# Tuning a nanobody against a HEPN domain-containing protein

The surface this nanobody covers is mostly helical, mixing charged and hydrophobic side chains, with loops at its edges. It belongs to a HEPN domain-containing protein from Hyphomicrobiales.

Target: MDLVLNQLRCEETALTRSGPSKPSDARHGANRLIIARGFLESAKLQISSAQAGTLGNPIAATVVNAAIAYTDALTATFANKINQNDHAAVIKTLRDALGNRLPKSQETRLTRILGNKDLAQYGGRFMLLSDAESLFEQLKEYAEWVENEMIRR

Starting nanobody: QVQLQESGGGLVQPGGSLRLSCAASGDISTALTVGWYRQAPGHQRELVAVKRYVGSPKYTESVKGRFTISRDNARKMVYLQMNSLKPEDTAVYYCNALIRLPGSPYGDTEDYWGQGTQVTVSS

Predicted starting complex, target first:
Amino acid sequence: MDLVLNQLRCEETALTRSGPSKPSDARHGANRLIIARGFLESAKLQISSAQAGTLGNPIAATVVNAAIAYTDALTATFANKINQNDHAAVIKTLRDALGNRLPKSQETRLTRILGNKDLAQYGGRFMLLSDAESLFEQLKEYAEWVENEMIRR
Amino acid sequence: QVQLQESGGGLVQPGGSLRLSCAASGDISTALTVGWYRQAPGHQRELVAVKRYVGSPKYTESVKGRFTISRDNARKMVYLQMNSLKPEDTAVYYCNALIRLPGSPYGDTEDYWGQGTQVTVSS
């Protein structure tokens, strides 16, 4: 019984410790974290495969989706908030969930990343590969902060 | 639940190399950190290496430059490459994963441990 061996090594406290929850609802934060990491790796692959002159818009869209998914993972985990249909309110949801745990620098970074979604979606403006690479560097900083917050209590 | 099983330990001469493997079952893909700890007889378990999904791995000072932690999510594996082994590296090595449990807004984190694998560095 593999579950019994887990109990001997790490005292199991996951079973119904804080009251009833549905498995799919309880897993939303974890699922968004997996998805966020997937978008981050996809953006990295797109960049590593790109030639000079490659259009940045698809890469930037991938970066935006990663940032949204990372934010959803955080807010679902710490505030049980699900932002399914309101991506425009992502920053407000994060601010409400974390309060003074949200550094101004990270809020500003998220705002910058999300602002590029609107440009890429609605305008006929091409984005340079270098612009998308810059956004990816911002995403990496944001993702590292989210991953560290997921460790904290 | 996550279950971890180490392998790759053994007897090696000083200066030699070993690669430890840690096979995971369950939801290792959501681990916040993966890591390796070691415990020599009469000592407390100590951190050797830890890796977050994003960011640089961290190592205890005595192994920096010699040990490398890596993670393969597709194969559900965690590795520790140990080079330039010294007698003071002799210990039982434990694989570790830190996972945030599903639940309320205050969901807990929990450490999961393997059973350990013996590494002996002796001339």
């Amino acid at each position: 019984m593999d579950l019994v061996l887990n109990q001997l090594r790490c005292e199991e406290t996951a079973l119904t410790r804080s009251g009833p929850s549905k498995p799919s609802d309880a897993r939303h934060g974890a699922n968004r974290l997996i998805i966020a990491r997937g978008f981050l790796e996809s953006a990295k692959l797109q960049i590593s495969s790109a030639q000079a002159g490659t259009l940045g818009n698809p890469i930037a869209a991938t970066v935006v989706n990663a940032a949204i998914a990372y934010t959803d993972a955080l807010t679902a985990t710490f505030a049980n908030k699900i932002n399914q249909n309101d991506h425009a309110a992502v920053i407000k949801t994060l601010r409400d969930a974390l309060g003074n745990r949200l550094p101004k620098s990270q809020e500003t970074r998220l705002t910058r990343i999300l602002g590029n979604k609107d440009l890429a979606q609605y305008g006929g403006r091409f984005m340079l590969l270098s612009d998308a690479e810059s956004l990816f560097e911002q995403l990496k900083e944001y993702a590292e902060w989210v991953e560290n917050e997921m460790i904290r209590r | 639940q996550v279950q971890l099983q180490e392998s790759g330990g053994g007897l090696v001469q000083p200066g030699g190399s070993l690669r430890l493997s840690c096979a995971a079952s369950g939801d290792i893909s959501t681990a916040l950190t993966v890591g390796w700890y070691r415990q020599a007889p009469g000592h407390q378990r100590e951190l050797v290496a830890v890796k977050r999904y994003v960011g640089s791995p961290k190592y205890t000072e005595s192994v920096k430059g010699r040990f490398t932690i890596s993670r393969d999510n597709a194969r559900k594996m965690v590795y520790l490459q140990m080079n330039s082994l010294k007698p003071e590296d002799t210990a039982v090595y434990y694989c570790n994963a830190l996972i945030r449990l599903p639940g309320s807004p205050y969901g807990d984190t929990e450490d999961y441990w393997g059973q350990g694998t013996q590494v002996t560095v002796s001339s």

Every structure and binding effect here is computed, not measured. Numbering runs sequentially along each chain, without an antibody scheme. Each mutant changes the template, the best binder so far, and residues are the binder's unless marked as the target's.

## p.Asp27Arg + p.Gly103Leu

Problem: Is this mutant predicted to be a stronger binder?

Solution: No, much weaker. Asp27 in CDR1 has no stable contact, while Gly103 in CDR3 grazes target Ser21 and Ala26. The mutant has no reliable pose, so either the charge reversal or the added bulk could be responsible.

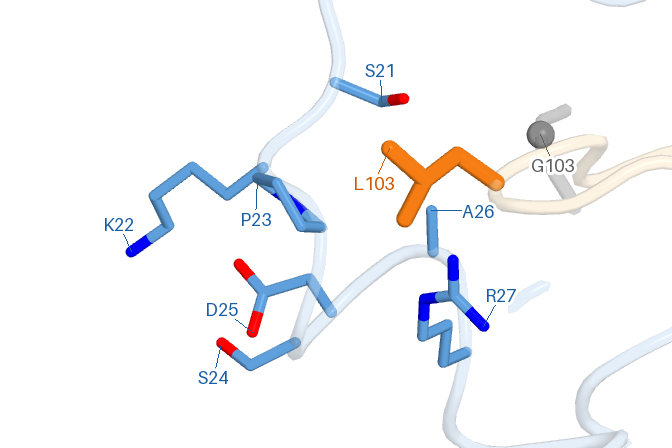
p.Gly103Leu on the template's pose near target Ser21, Ala26 and Arg27, with the old side chain gray, the new orange and the target blue. These views use one predicted model apiece and draw its polar contacts as dashes; the discussion ignores those that don't recur across predictions.

## p.Gly103Ala + p.Pro105Gly

Problem: Would you keep this mutant or drop it?

Solution: Drop it; predicted binding suffers. Both CDR3 positions touch lightly in the template, Pro105 along target Thr77 to Asn80. The mutant's placement is uncertain, perhaps because removing one glycine and adding another alters the loop's shape.

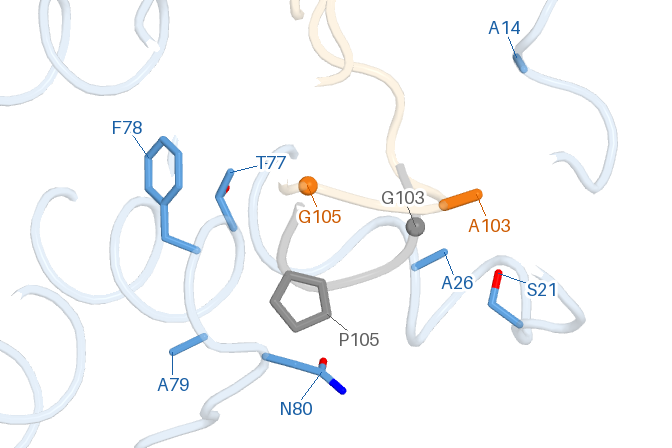
p.Gly103Ala + p.Pro105Gly on the template's pose, near target Ala26 and Thr77 to Asn80.

## p.Ala31Glu + p.Glu110Gln

Problem: Is this pair predicted to strengthen or weaken binding?

Solution: To weaken it greatly. Ala31 in CDR1 makes a backbone hydrogen bond to target Arg37, while Glu110 in CDR3 has no lasting partner. Glutamate might seem a match for arginine, but no dependable pose emerges; position 31 may lack room.

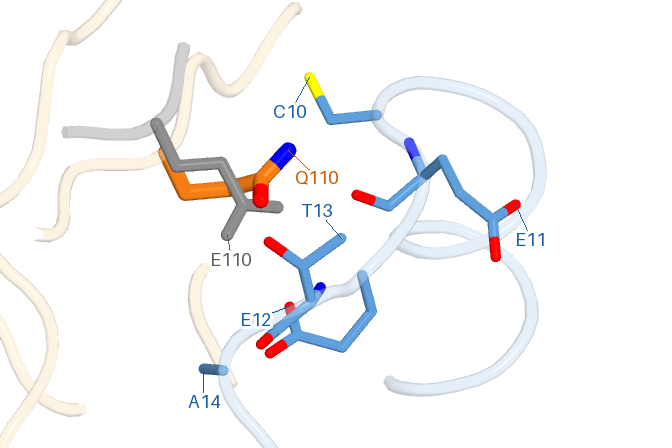
p.Glu110Gln on the template's pose, near target Cys10 to Ala14.

## p.Ala31Val + p.Arg52Glu

Problem: Does the modelled binder become less sticky?

Solution: Yes, far less. Arg52 in CDR2 forms a salt bridge with target Glu144 and hydrogen bonds to target Asn148. Glutamate would probably repel that acid, and valine may crowd position 31. The mutant finds no convincing pose.

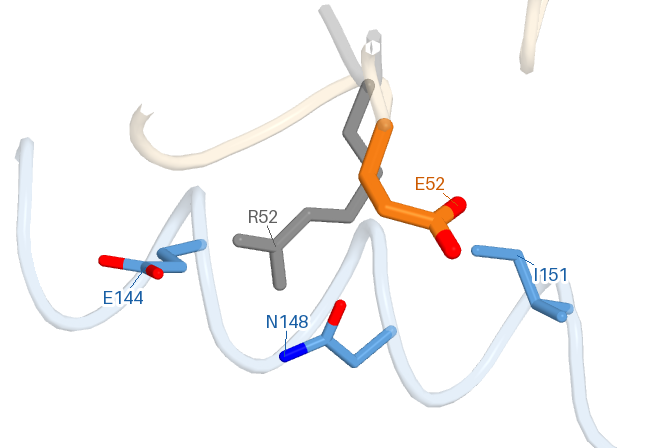
p.Arg52Glu on the template's pose, beside target Glu144, Asn148 and Ile151.

## p.Leu98Phe + p.Arg100Leu

Problem: Would this mutant bind less well than the template?

Solution: No, it is predicted to bind far better, and becomes the template. In CDR3, Phe98 rests against target Ile151, as leucine does. Arg100 lies against target Thr77, Phe78 and Met150 and hydrogen bonds to the target backbone; Leu100 instead meets target Ala30.

The pose shifts: Ser29 gains target Ile34 and Tyr53 gains target Leu40, while Pro102 loosens from target Arg27. Two hydrophobic side chains plausibly suit these nonpolar partners, though neither earns the credit alone.

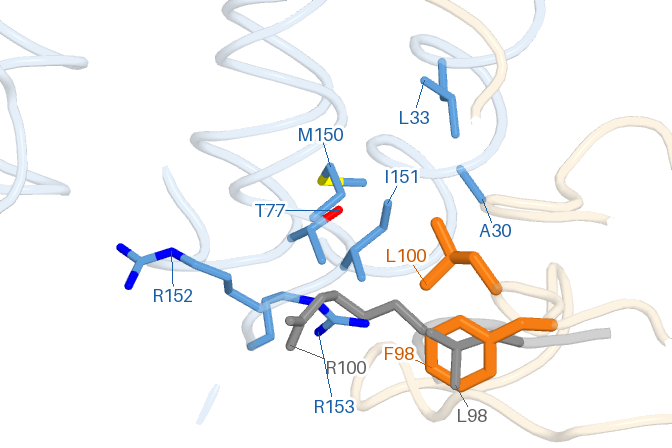
p.Leu98Phe + p.Arg100Leu with target Ala30, Thr77, Met150 and Ile151.

## p.Thr30Asp + p.Tyr53Val

Problem: Is this mutant a stronger binder in the model?

Solution: No, much weaker, with no trustworthy pose. Thr30 in CDR1 sits against target Ala30 and Ile34, likely poor company for a charge. Tyr53 in CDR2 covers target Arg37 and Leu40 and hydrogen bonds to target Glu41; valine has neither its reach nor its hydroxyl.

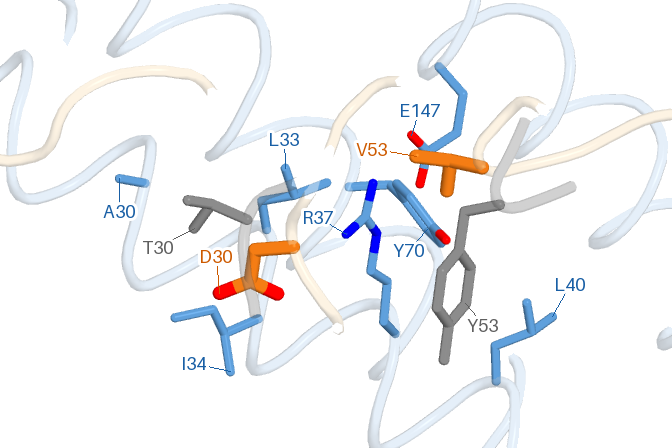
p.Thr30Asp + p.Tyr53Val on the template's pose, near target Ala30, Ile34, Arg37 and Leu40.

## p.Ser104Arg + p.Gly107Ser

Problem: Should we keep these changes or drop them?

Solution: Drop them; predicted binding falls sharply. In CDR3, Ser104 brushes target Ala26 and Arg27, whereas Arg104 brushes target Pro23 and Ser24. Ser107 loses glycine's backbone hydrogen bond to target Arg153. The pose moves, Pro102 regains target Arg27, and Arg52 loses its packing against target Glu144. The loop may need glycine's flexibility.

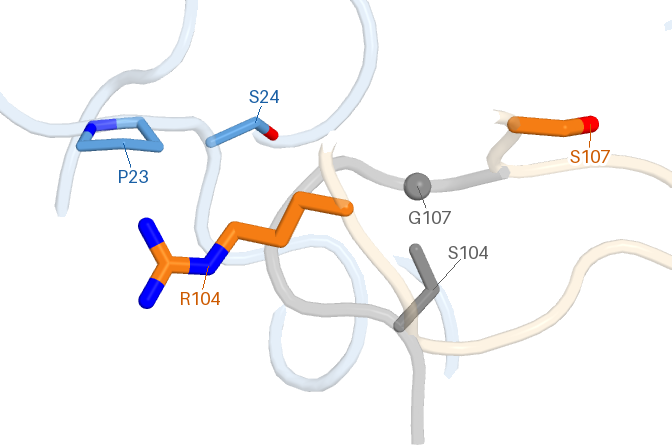
p.Ser104Arg + p.Gly107Ser, with the template laid onto the new pose, near target Pro23 and Ser24.

## p.Ser104Tyr + p.Gly107Val

Problem: Are these changes predicted to strengthen or weaken binding?

Solution: To weaken it severely, leaving the pose unresolved. Tyrosine adds bulk near target Ala26 and Arg27, and branched valine may forbid the backbone shape that lets Gly107 bond to target Arg153.

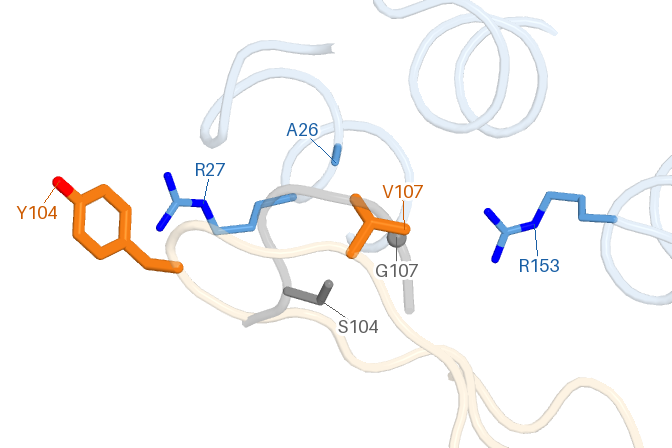
p.Ser104Tyr + p.Gly107Val on the template's pose, near target Ala26, Arg27 and Arg153.

## p.Leu32Pro + p.Gly103Thr

Problem: Does this pair make the binder less sticky?

Solution: Yes, far less, by prediction. Leu32 in CDR1 nestles against target Met150 and Ile151, and Gly103 skims target Arg27. No clear pose remains. Proline probably sacrifices hydrophobic contact and constrains CDR1, while threonine may strain CDR3.

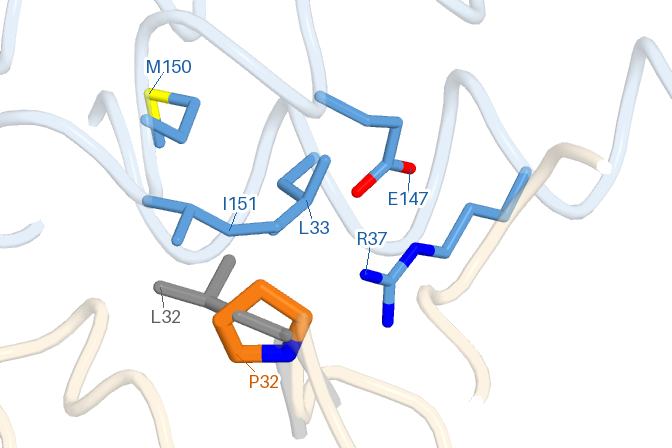
p.Leu32Pro on the template's pose, near target Leu33, Met150 and Ile151.

## p.Ala31Thr + p.Gly107Leu

Problem: Is this mutant expected to bind less well than the template?

Solution: Yes, much less well, and it cannot be placed reliably. Ala31 and Gly107 bond through their backbones to target Arg37 and Arg153, respectively. Larger side chains may obstruct such close approaches.

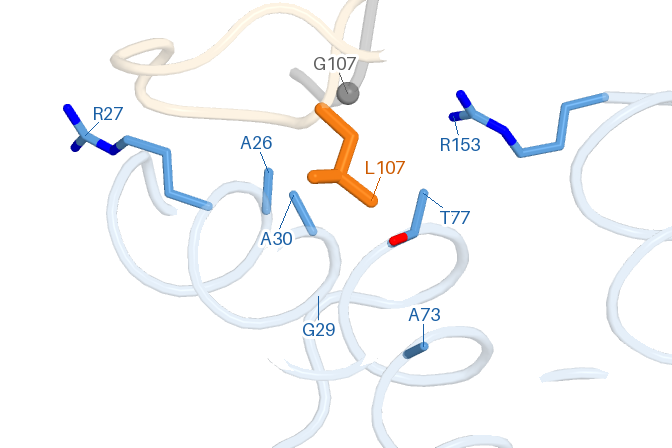
p.Gly107Leu on the template's pose, near target Ala26, Ala30, Thr77 and Arg153.

## p.Tyr53Arg + p.Gly103Phe

Problem: Do these changes give a stronger predicted binder?

Solution: No, a far weaker one, without a credible pose. Arg53 could in principle pair with target Glu41, but it gives up tyrosine's ring and brings positive charge near target Arg37. Position 103 also loses its glycine again, so the cause is ambiguous.

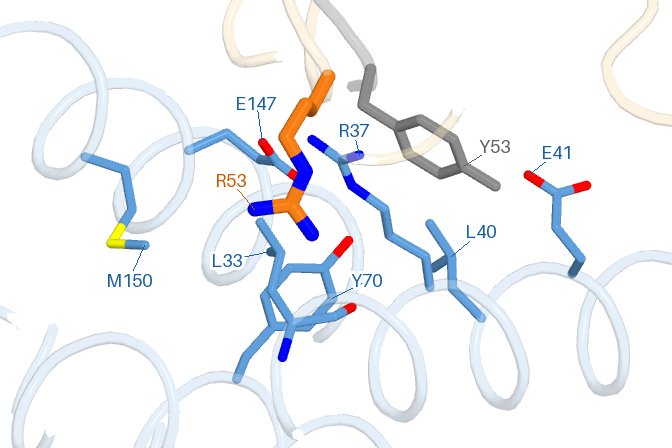
p.Tyr53Arg on the template's pose, near target Arg37, Leu40 and Glu41.

## p.Ser29Asp + p.Thr30Asn

Problem: Would you keep this pair or drop it?

Solution: Drop it; computed binding suffers badly. In CDR1, Asp29 retains serine's backbone bond to target Arg37 but loses target Ile34. Asn30 keeps target Ile34 but loses target Ala30. More polar side chains seem ill suited to this hydrophobic patch.

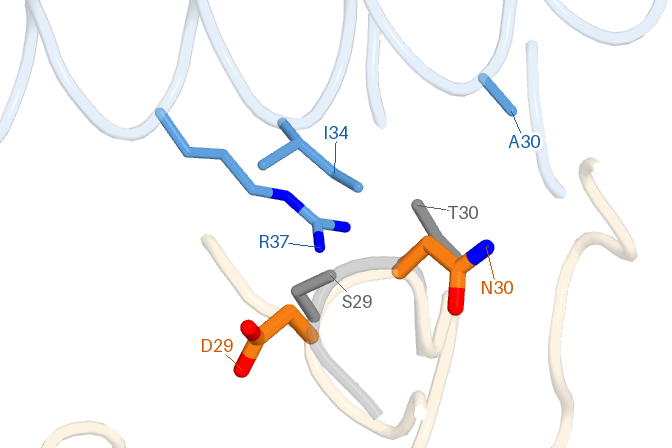
p.Ser29Asp + p.Thr30Asn, with the template laid onto the new pose, beside target Ala30, Ile34 and Arg37.

## p.Val54Ile + p.Phe98Arg

Problem: Is this mutant predicted to strengthen or weaken binding?

Solution: To weaken it. In CDR2, Ile54 extends valine's contacts with target Ala143 and Glu144 to target Lys140 and Glu147. Arg98, however, only grazes target Ile151. The pose shifts, Tyr53 loses target Leu40, and Gly107 gains a backbone bond with target Thr77. Trading a ring for a charge beside isoleucine is the likelier cost.

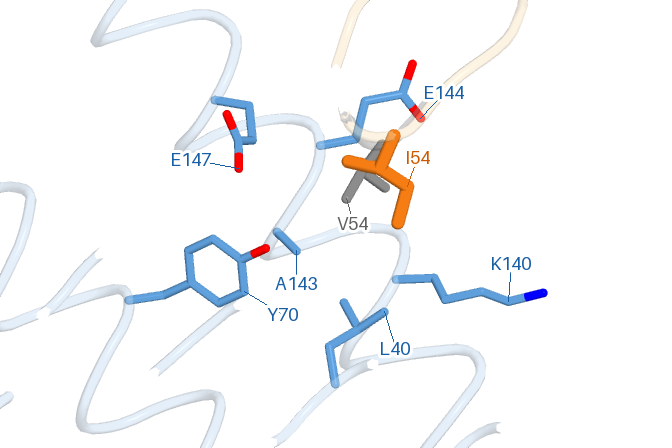
p.Val54Ile with target Lys140, Ala143, Glu144 and Glu147.

## p.Thr30Asn + p.Pro105Gly

Problem: Is the binder expected to become less sticky?

Solution: Yes, much less. Asn30 again loses target Ala30. Pro105 lightly touches target Pro23 and Ala26; Gly105 skims target Ser21, Lys22 and Ala26. The binder moves, losing packing between Ser29 and target Ile34, Arg52 and target Glu144, and Tyr53 and target Leu40. A floppier CDR3 may contribute.

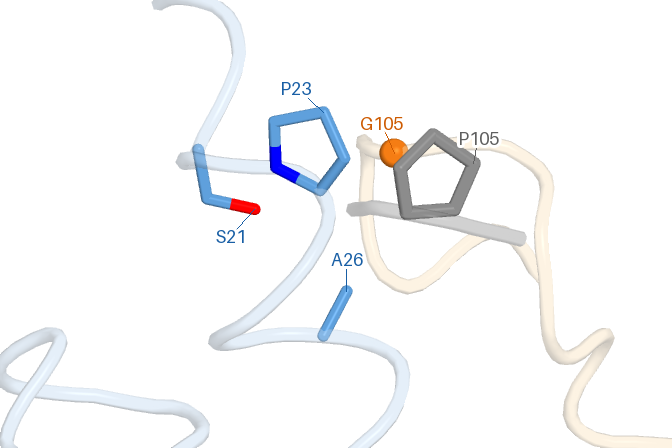
p.Pro105Gly, with the template laid onto the new pose, near target Ser21, Pro23 and Ala26.

## p.Val54Ile + p.Pro102Arg

Problem: Would this mutant bind less well than the template?

Solution: No, it is predicted to bind better, and becomes the template. Ile54 again reaches target Lys140 and Glu147, while Tyr53 loses target Leu40. In CDR3, Pro102 only brushes target Arg27 and Ala30, whereas Arg102 hydrogen bonds to target Asn31 and lies against target Ile34. Arginine's long stem and polar tip seem to suit that pairing, though the two changes' shares are unknown.

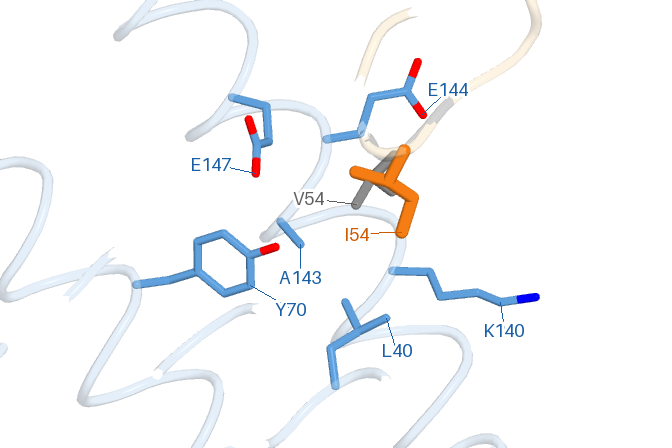
p.Val54Ile beside target Lys140, Ala143, Glu144 and Glu147.

## p.Arg102Ala + p.Tyr106Arg

Problem: Is this mutant a stronger binder by prediction?

Solution: No, weaker. Ala102 gives up target Asn31 and Ile34, merely skimming target Arg27 and Ala30. Also in CDR3, Tyr106 leans on target Ser21, while Arg106 only brushes target Ala26 and Arg153. Either loss could matter.

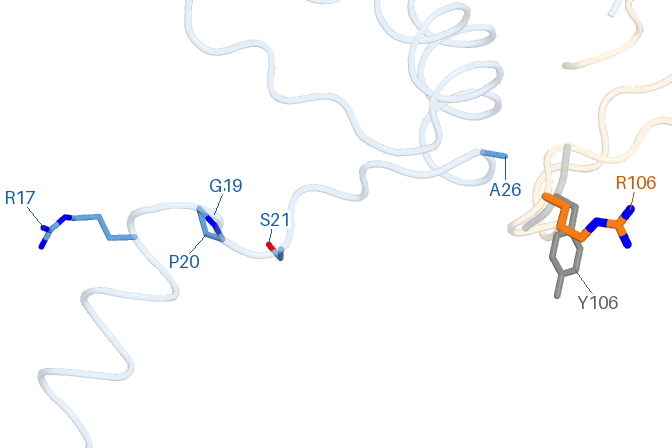
p.Tyr106Arg near target Arg17, Ser21 and Ala26.

## p.Phe98Tyr + p.Tyr106Phe

Problem: Should we keep this mutant or drop it?

Solution: Drop it; predicted binding declines. Tyr98 makes only glancing contact with target Ile151. Phe106 leaves target Ser21 for faint contact with target Ala26 and Arg153, and Pro105 loses target Arg27. A hydroxyl may be unwelcome at 98, useful at 106, or both.

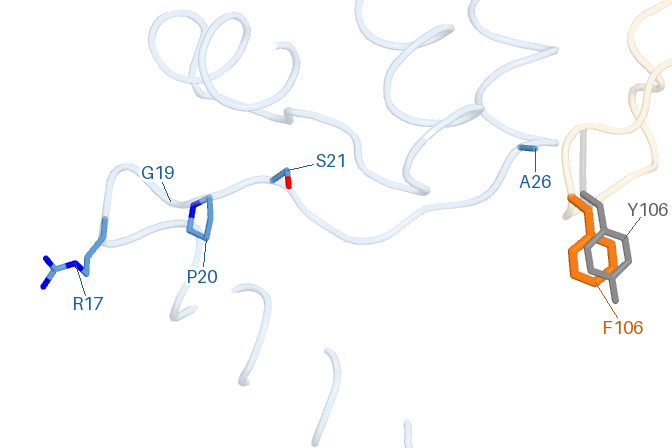
p.Tyr106Phe near target Pro20, Ser21 and Ala26.

## What this target wants

The best design carries p.Val54Ile + p.Leu98Phe + p.Arg100Leu + p.Pro102Arg. It has a confidently modelled interface and is predicted to bind far better than the start.

Final nanobody: QVQLQESGGGLVQPGGSLRLSCAASGDISTALTVGWYRQAPGHQRELVAVKRYIGSPKYTESVKGRFTISRDNARKMVYLQMNSLKPEDTAVYYCNAFILLRGSPYGDTEDYWGQGTQVTVSS

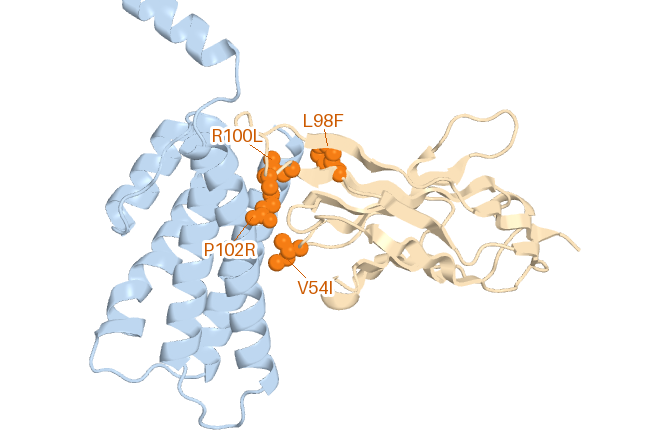
The final complex, with the target pale blue, the binder pale orange and side chains that differ from the start as orange spheres.

The predictions favor hydrophobic side chains on the target's nonpolar patches: Leu32 and Phe98 at target Ile151, and Leu100 at target Ala30. Ser29 and Thr30 cover target Ile34, while Arg102 joins them and bonds to target Asn31. In CDR2, the favored set is a positive Arg52 for target Glu144, an aromatic hydrogen-bonding Tyr53 for target Arg37 and Glu41, and an aliphatic Ile54 along the helix bearing target Ala143.

They also favor keeping Ala31 and Gly107 small for their backbone bonds to target arginines, and retaining Gly103, Pro105 and Tyr106. Because changes come in pairs, each preference is an inference, but the things to avoid appear to be bulk at 31, 103 or 107, acids or amides at 29 and 30, a negative charge at 52, and polar groups at 98.